How does a nanobody hold on to a surface that mixes positive charge with exposed hydrocarbon? The target, a subtilisin inhibitor domain-containing protein from Sphaerisporangium, offers such a site: helices bearing arginine and lysine lie beside a strand with nonpolar side chains and accessible backbone groups. All the structures and outcomes here are computed, and none has been measured.

Target sequence: MRKITKGVAFATTALFAMFIASAASAVPTVTARYAGSRVAAGGGPPTPEVRQSVSLEQYRILKRQCEYAETAGRRQECRAEVVRRYVIGEAATNLDCRTYSGVTVCGTLALSPRQQRCVDQSVAGGLTYRRAEVECYAFS

Starting nanobody: EVQLVESGGGQVETGGSLRLSCQASGSTSSINRMAWFRQRPGKEREFVATIVISTGDTTYGSSVKGRFTISRDNAKSTVYLQMNSLKPEDTAVYYCYADMLSSWSWGQGTQVTVSS

A model of the two together, with the target as the first chain:
């Protein structure tokens, strides 16, 4: 079931609002690096002892969030990566799970160029990177 | 698309053994992982054991490691849970779970009761 909770997707009105910042709390580009492509820490298929254990709930989130990848091919590869990287077992305490606008995601998101542009525009419009990443991944 | 049927539950004395079976039907070639979970009365469902169907690799919950063994028979599309050295705290409904790339399935559960 591919149920997408509709959220207020775009702060497109932010086109001219980016320079209200007299109190220049520059939102650093550090969070953009957080969304960059990452080489998996392990090479080849892991042994059972090296695959990361996640709870069933975490595993389902990791698989289900793949539905937001832009193309059928990216969705398939995302799911295959989850199967390769994780085993169902005890919860991982170091997995970053977060919820914005009714969407829960875990770990690092692999954003497409279009989704990354959505993030850049949303952050320029005043959203935190953390929220923008999730909303643009799910709703753009 | 995948249906799971558990069997082998029942009543057994402390220290005894039981073997649970979970037979999968339908699109069974699509199954990546199978697992056992259990739910004690008034408690949340908890992880017991999982097996990677293609490799046979296993992982166990800490409360059952060393006493329970998960195994598979791919020709029968069946996964087993051998439960040894049973304790009263192992009393629960045991559920089979199957994970496919884009979906999942639960069995209806089988009751295991370990008497003192």
């Amino acid at each position: 079931m591919r149920k997408i909770t509709k959220g207020v997707a775009f702060a497109t009105t932010a086109l001219f609002a980016m320079f209200i910042a007299s109190a220049a709390s520059a939102v650093p580009t550090v969070t953009a690096r957080y969304a960059g492509s990452r080489v998996a820490a392990g090479g080849g298929p892991p042994t059972p002892e090296v695959r990361q254990s996640v709870s069933l709930e975490q595993y389902r989130i990791l698989k289900r969030q793949c539905e937001y990848a832009e193309t059928a091919g990216r969705r398939q590869e995302c799911r295959a990566e989850v199967v390769r990287r994780y085993v169902i077992g005890e919860a991982a305490t170091n997995l970053d799970c977060r919820t914005y606008s009714g969407v829960t995601v875990c770990g690092t998101l692999a954003l497409s160029p279009r989704q990354q542009r959505c993030v850049d525009q949303s952050v320029a419009g005043g959203l935190t990177y953390r929220r923008a990443e999730v909303e643009c991944y799910a709703f753009s | 698309e995948v249906q799971l049927v558990e069997s082998g539950g029942g009543q057994v004395e402390t220290g005894g053994s039981l073997r649970l079976s979970c037979q999968a039907s339908g699109s069974t070639s699509s199954i990546n992982r199978m697992a056992w979970f259990r739910q004690r009365p008034g408690k949340e469902r908890e992880f017991v054991a999982t097996i990677v169907i293609s490799t046979g690799d296993t992982t166990y919950g800490s409360s059952v490691k060393g006493r329970f063994t998960i195994s598979r028979d791919n020709a029968k599309s069946t996964v087993y849970l051998q439960m040894n050295s049973l304790k009263p705290e192992d009393t629960a409904v045991y559920y089979c779970y199957a994970d496919m790339l884009s979906s999942w399935s639960w069995g209806q559960g089988t009751q295991v009761t370990v008497s003192s």

Residues are numbered sequentially along each chain, without an antibody numbering scheme. Each round makes one replacement in the template, meaning the best design so far, and is compared with it.

## Round 1: L101P

L101P, in the binder's CDR3, is predicted to diminish binding sharply. Leu101 rests against the target's Arg79 and hydrogen-bonds through its backbone to the target's Lys63. Proline shortens the side chain and constrains the backbone, either of which could matter, but the variant has no reliable placement on the target to inspect. The starting design remains the template.

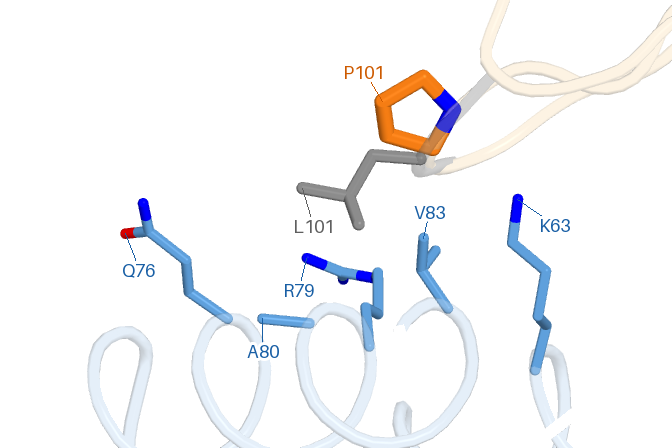
L101P near target Lys63, Arg79 and Ala80, with the old side chain in gray, the new one in orange and target residues in blue. In every panel, a dashed line is a polar contact in that particular model; the discussion ignores those that don't recur across predictions.

## Round 2: S102T

With S102T, the design scores far below the template. Ser102, also in CDR3, hydrogen-bonds to the target's Arg79. Threonine keeps a hydroxyl, yet the complex is no longer modelled with confidence. Its extra methyl may crowd the loop, though the contacts do not establish this. Serine stays.

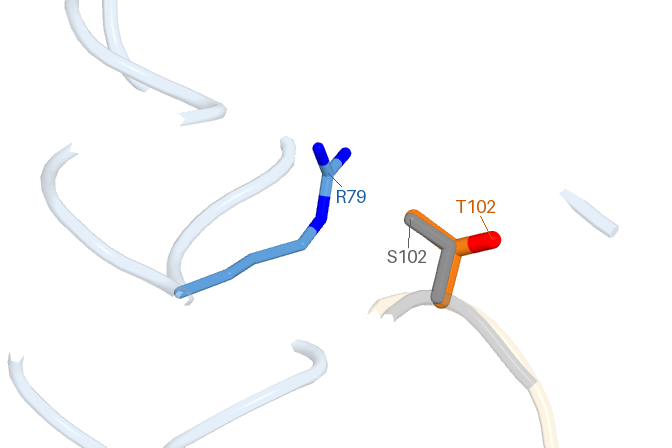
S102T beside target Arg79, with the variant overlaid on the earlier design's pose.

## Round 3: D99F

The D99F variant is expected to be a much weaker binder. Asp99 in CDR3 forms a salt bridge with the target's Lys63, and both touches and hydrogen-bonds to the target's Tyr59. Phenylalanine can supply neither polar interaction, which may be why no dependable pose emerges. It is not kept.

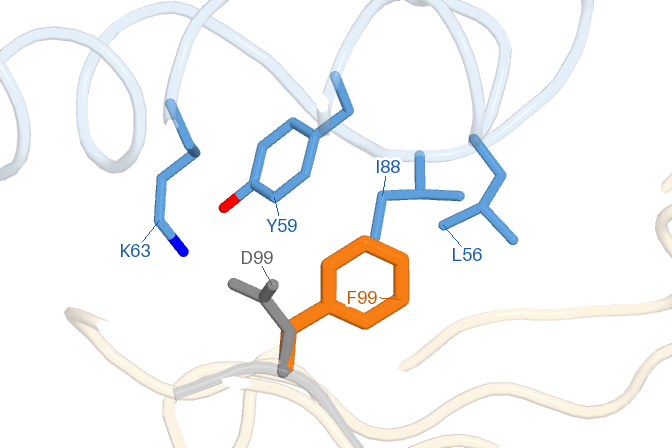
D99F near target Tyr59 and Lys63, superimposed on the earlier pose.

## Round 4: Y97I

Y97I is greatly inferior by the score. Tyr97 in CDR3 lies against the target's Leu56 and Ile88, a nonpolar pair spanning helix and strand. With isoleucine, the docking becomes uncertain. It is hydrophobic too, but probably lacks the ring's reach and breadth, and the template keeps tyrosine.

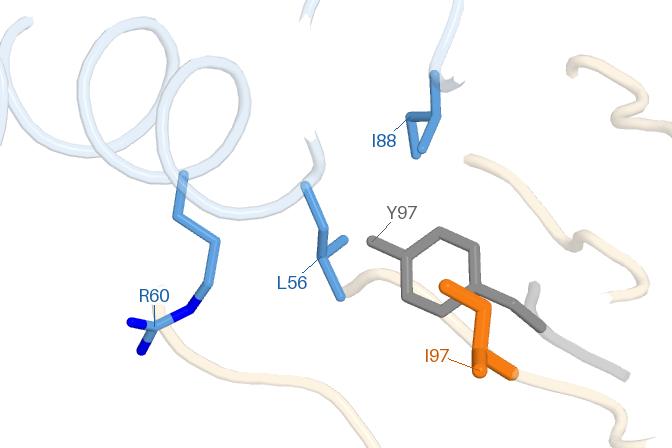
Y97I with target Leu56, Arg60 and Ile88.

## Round 5: W104E

W104E is predicted to boost binding greatly. Trp104 in CDR3 leans on Arg60 of a target helix, whereas Glu104 forms a salt bridge with it. Pairing the arginine's charge appears to be worth more than covering it with an aromatic ring. This variant becomes the template.

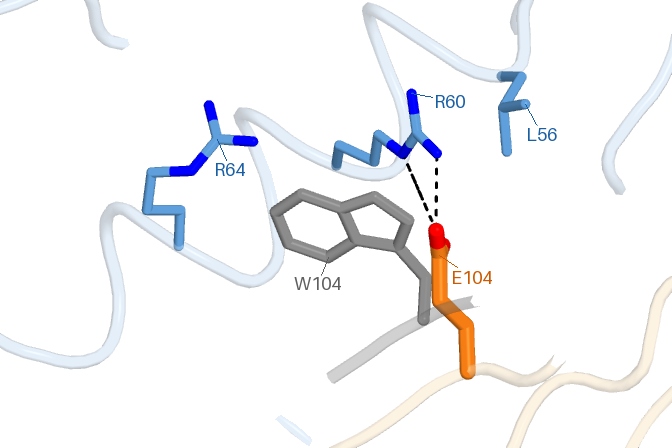
W104E among target Leu56, Arg60 and Arg64.

## Round 6: L101P

L101P, now alongside Glu104, scores below the template. Here Leu101 nestles against the target's Gln76, Arg79 and Ala80. Proline preserves the backbone hydrogen bond to Lys63 but gives up that packing.

Elsewhere, binder Arg33 gains contact with target Ile88, while two hydrogen bonds disappear: binder Ser102 to target Arg79, and the backbone of binder Ser62 to target Glu90. The setback is milder than in round 1, perhaps because Glu104 helps anchor the loop, but leucine is retained.

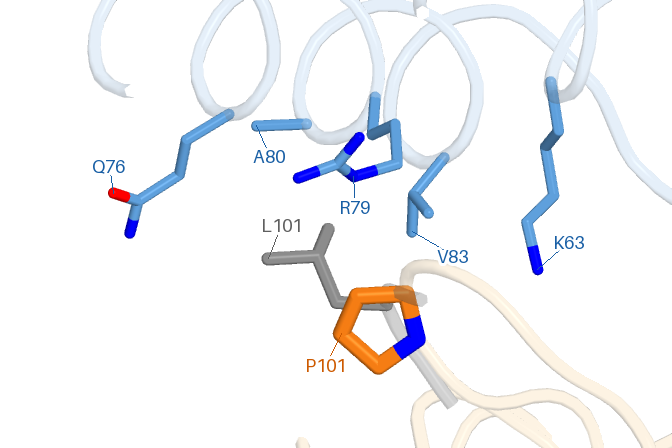
L101P facing target Lys63, Gln76, Arg79 and Ala80.

## Round 7: D99K

Reversing a charge with D99K is predicted to be very harmful. The binder's aspartate pairs with the target's Lys63, so the replacement would bring two positive groups together where there was a salt bridge. Repulsion is a plausible cause, although the variant's position on the target is too uncertain to show it. Asp99 stays.

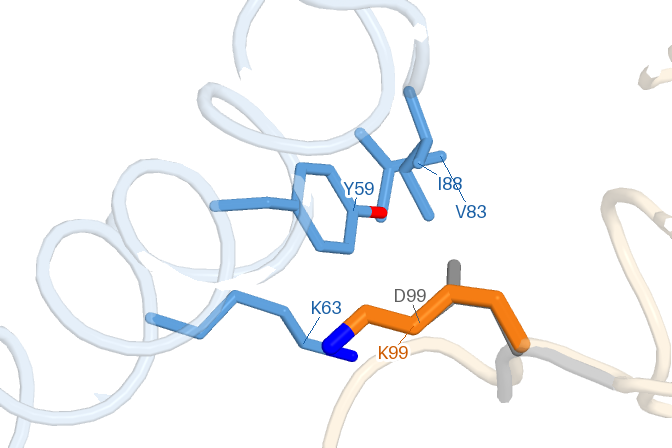
D99K near target Tyr59 and Lys63, laid over the earlier pose.

## Round 8: L101E

L101E is expected to give a weaker binder. Glutamate keeps the backbone bond to the target's Lys63 and adds a salt bridge with Arg79. However, leucine's packing is lost, the pose shifts, and binder Ser102 no longer hydrogen-bonds to Arg79. The new charge pair apparently cannot repay these losses, so the template is unchanged.

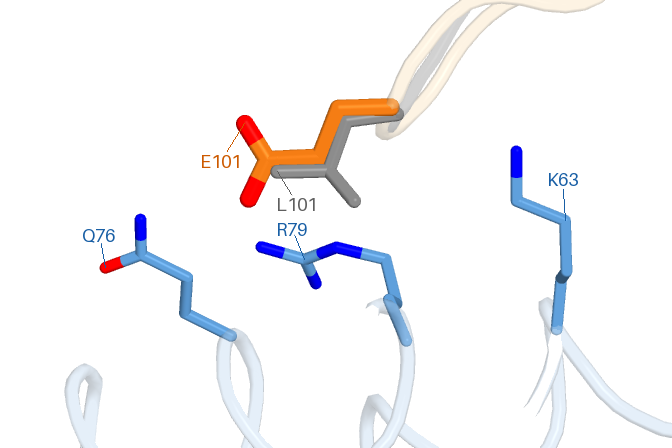
L101E with target Lys63, Gln76 and Arg79, the old binder overlaid on the new pose.

## Round 9: Y97R

The Y97R design falls far below the template in score. Arginine would put a charge where the tyrosine ring covers the target's Leu56 and Ile88, and no convincing complex is predicted. Together with Y97I, this suggests that neither length nor hydrophobicity alone substitutes for the ring. Tyr97 remains.

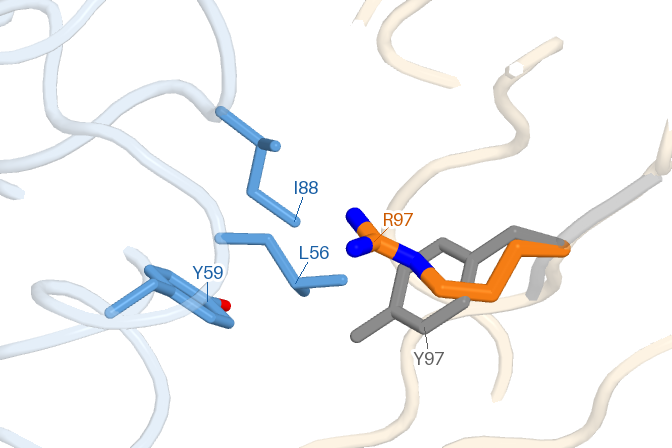
Y97R near target Leu56, Tyr59 and Ile88, superimposed on the earlier pose.

## Round 10: L101N

L101N is inferior by the score. Asparagine maintains the backbone bond to the target's Lys63 but loses contact with Gln76, Arg79 and Ala80. Proline, glutamate and asparagine all surrender this packing in the Glu104 template, which points to leucine's nonpolar bulk as the useful feature. Leucine is kept.

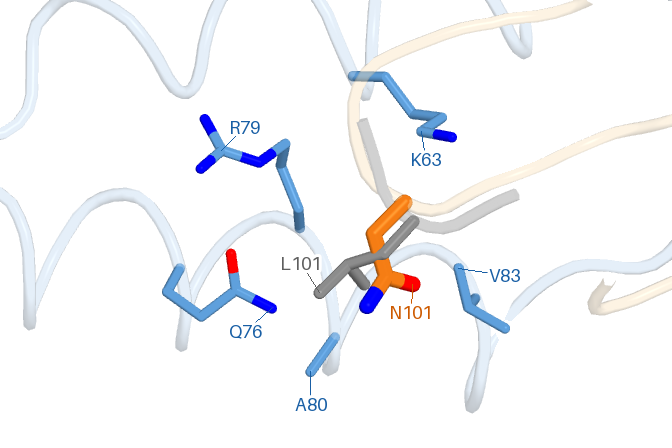
L101N beside target Lys63, Gln76, Arg79 and Ala80.

## Round 11: D99Q

D99Q is predicted to diminish binding severely, and is dropped. Glutamine could still hydrogen-bond, but it is longer than aspartate and cannot form the salt bridge to the target's Lys63. Like phenylalanine and lysine, it yields no trustworthy pose. All three lack a negative charge and are larger than aspartate, so charge, fit or both may be responsible.

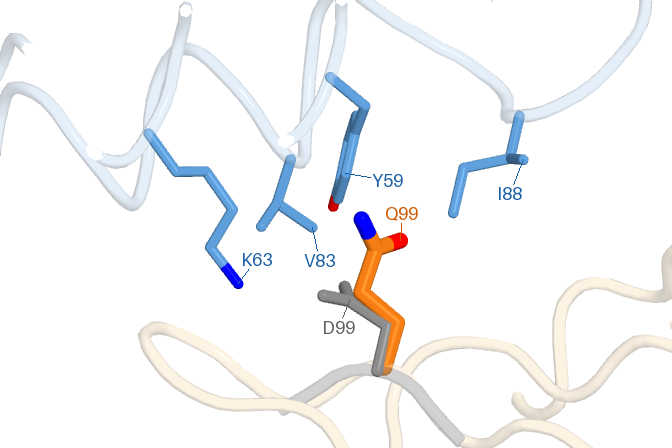
D99Q near target Tyr59 and Lys63, placed on the earlier pose.

## Round 12: E104R

E104R is expected to make a far weaker binder. It removes the salt bridge to the target's Arg60 and would set one arginine against another. The prediction cannot place this variant with confidence, consistent with a preference for negative charge here. Glu104 stays.

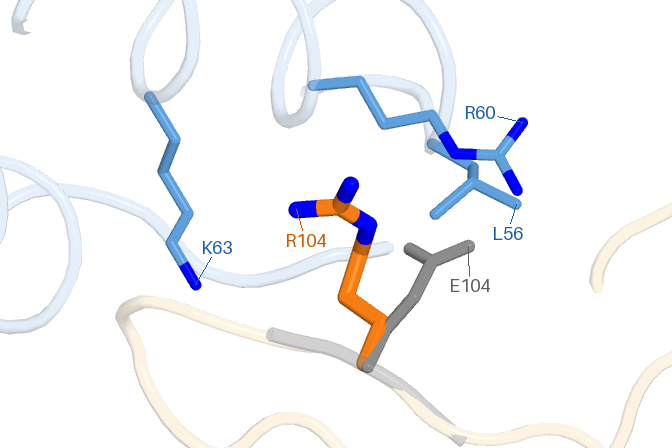
E104R with target Leu56, Arg60 and Lys63, overlaid on the earlier pose.

## Round 13: E104D

The E104D variant scores below the template. Aspartate still forms the salt bridge with the target's Arg60, but the pose shifts. Being one methylene shorter, it may reach the arginine only at some cost to the fit elsewhere. The template retains glutamate.

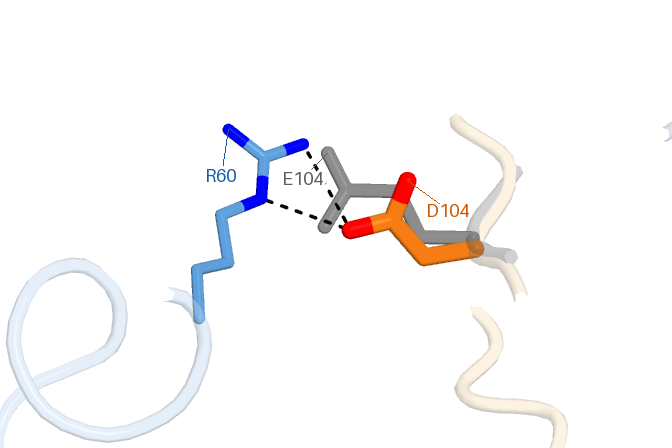
E104D and target Arg60, with the old binder laid over the new pose.

## Round 14: T55V

T55V, in CDR2, is predicted to be harmless but of no benefit, scoring about level with the template. It exchanges a hydroxyl for a methyl at a position where neither residue makes lasting contact with the target. The pose moves, which the contacts do not explain. Thr55 is kept.

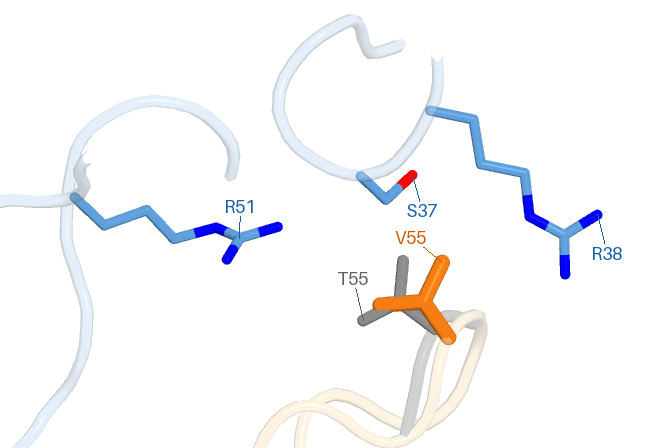
T55V with target Ser37, Arg38 and Arg51, the old binder superimposed on the new pose.

## Round 15: R33Q

R33Q, in CDR1, is superior by the score. Arg33 hydrogen-bonds to the backbone of the target's Val83 and Tyr86, but sits close to the like-charged Arg51. Gln33 keeps the Tyr86 bond, gives up the one to Val83, and adds bonds to Tyr59 and the Ile88 backbone. It also fits against Val87 and Ile88.

Nearby, binder Phe37 gains contact with target Ile88, and binder Thr50 meets Val87 and hydrogen-bonds to the Ile88 backbone. The shorter, neutral side chain probably both relieves repulsion and lets the binder settle onto the strand. The replacement is carried forward.

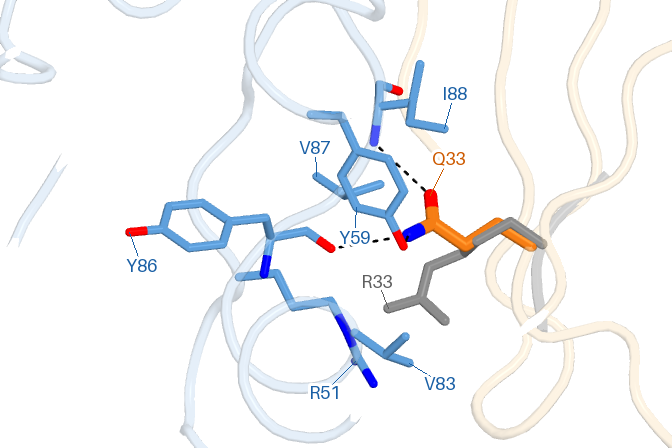
R33Q among target Arg51, Tyr59, Tyr86, Val87 and Ile88.

## What the target wants

The best design overall is R33Q/W104E. It scores far above the starting nanobody, and its interface is predicted with confidence.

Final sequence: EVQLVESGGGQVETGGSLRLSCQASGSTSSINQMAWFRQRPGKEREFVATIVISTGDTTYGSSVKGRFTISRDNAKSTVYLQMNSLKPEDTAVYYCYADMLSSESWGQGTQVTVSS

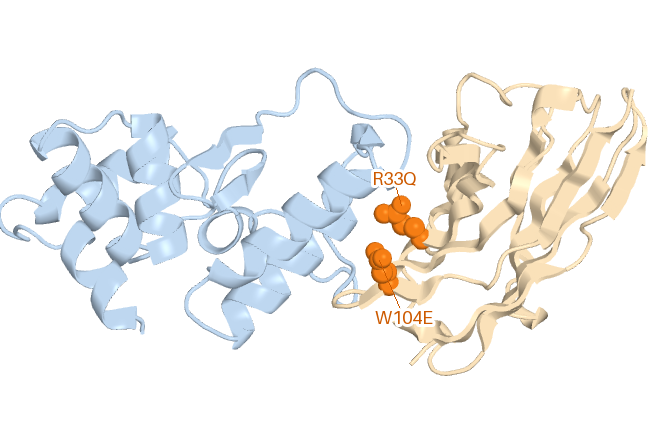
The whole final complex, with the target in pale blue, the binder in pale orange and the side chains that differ from the start as orange spheres.

Along the target's helices, the predictions favor acids at two binder positions: Asp99 for Lys63 and Tyr59, and Glu104 for Arg60, where glutamate outscores the shorter aspartate. A nearby arginine does not always call for an acid, however. Position 101 does best with leucine against target Arg79 and Ala80, next to a small Ser102 that hydrogen-bonds to Gln76 and Arg79. The backbone of binder Met100 and Leu101 also holds Lys63.

For the target's Leu56 and Ile88, the models favor aromatic cover from binder Tyr97. The framework residues Phe37, Phe47 and Trp106 share this patch, though they were not varied. Along the target's strand, a neutral hydrogen-bonding Gln33 is preferred to arginine, supported by binder Thr50.

The predictions argue against positive charge at binder positions 33, 97, 99 and 104, and against proline or the polar residues tried at 101. Even the conservative-looking D99Q and S102T are predicted to carry a heavy cost.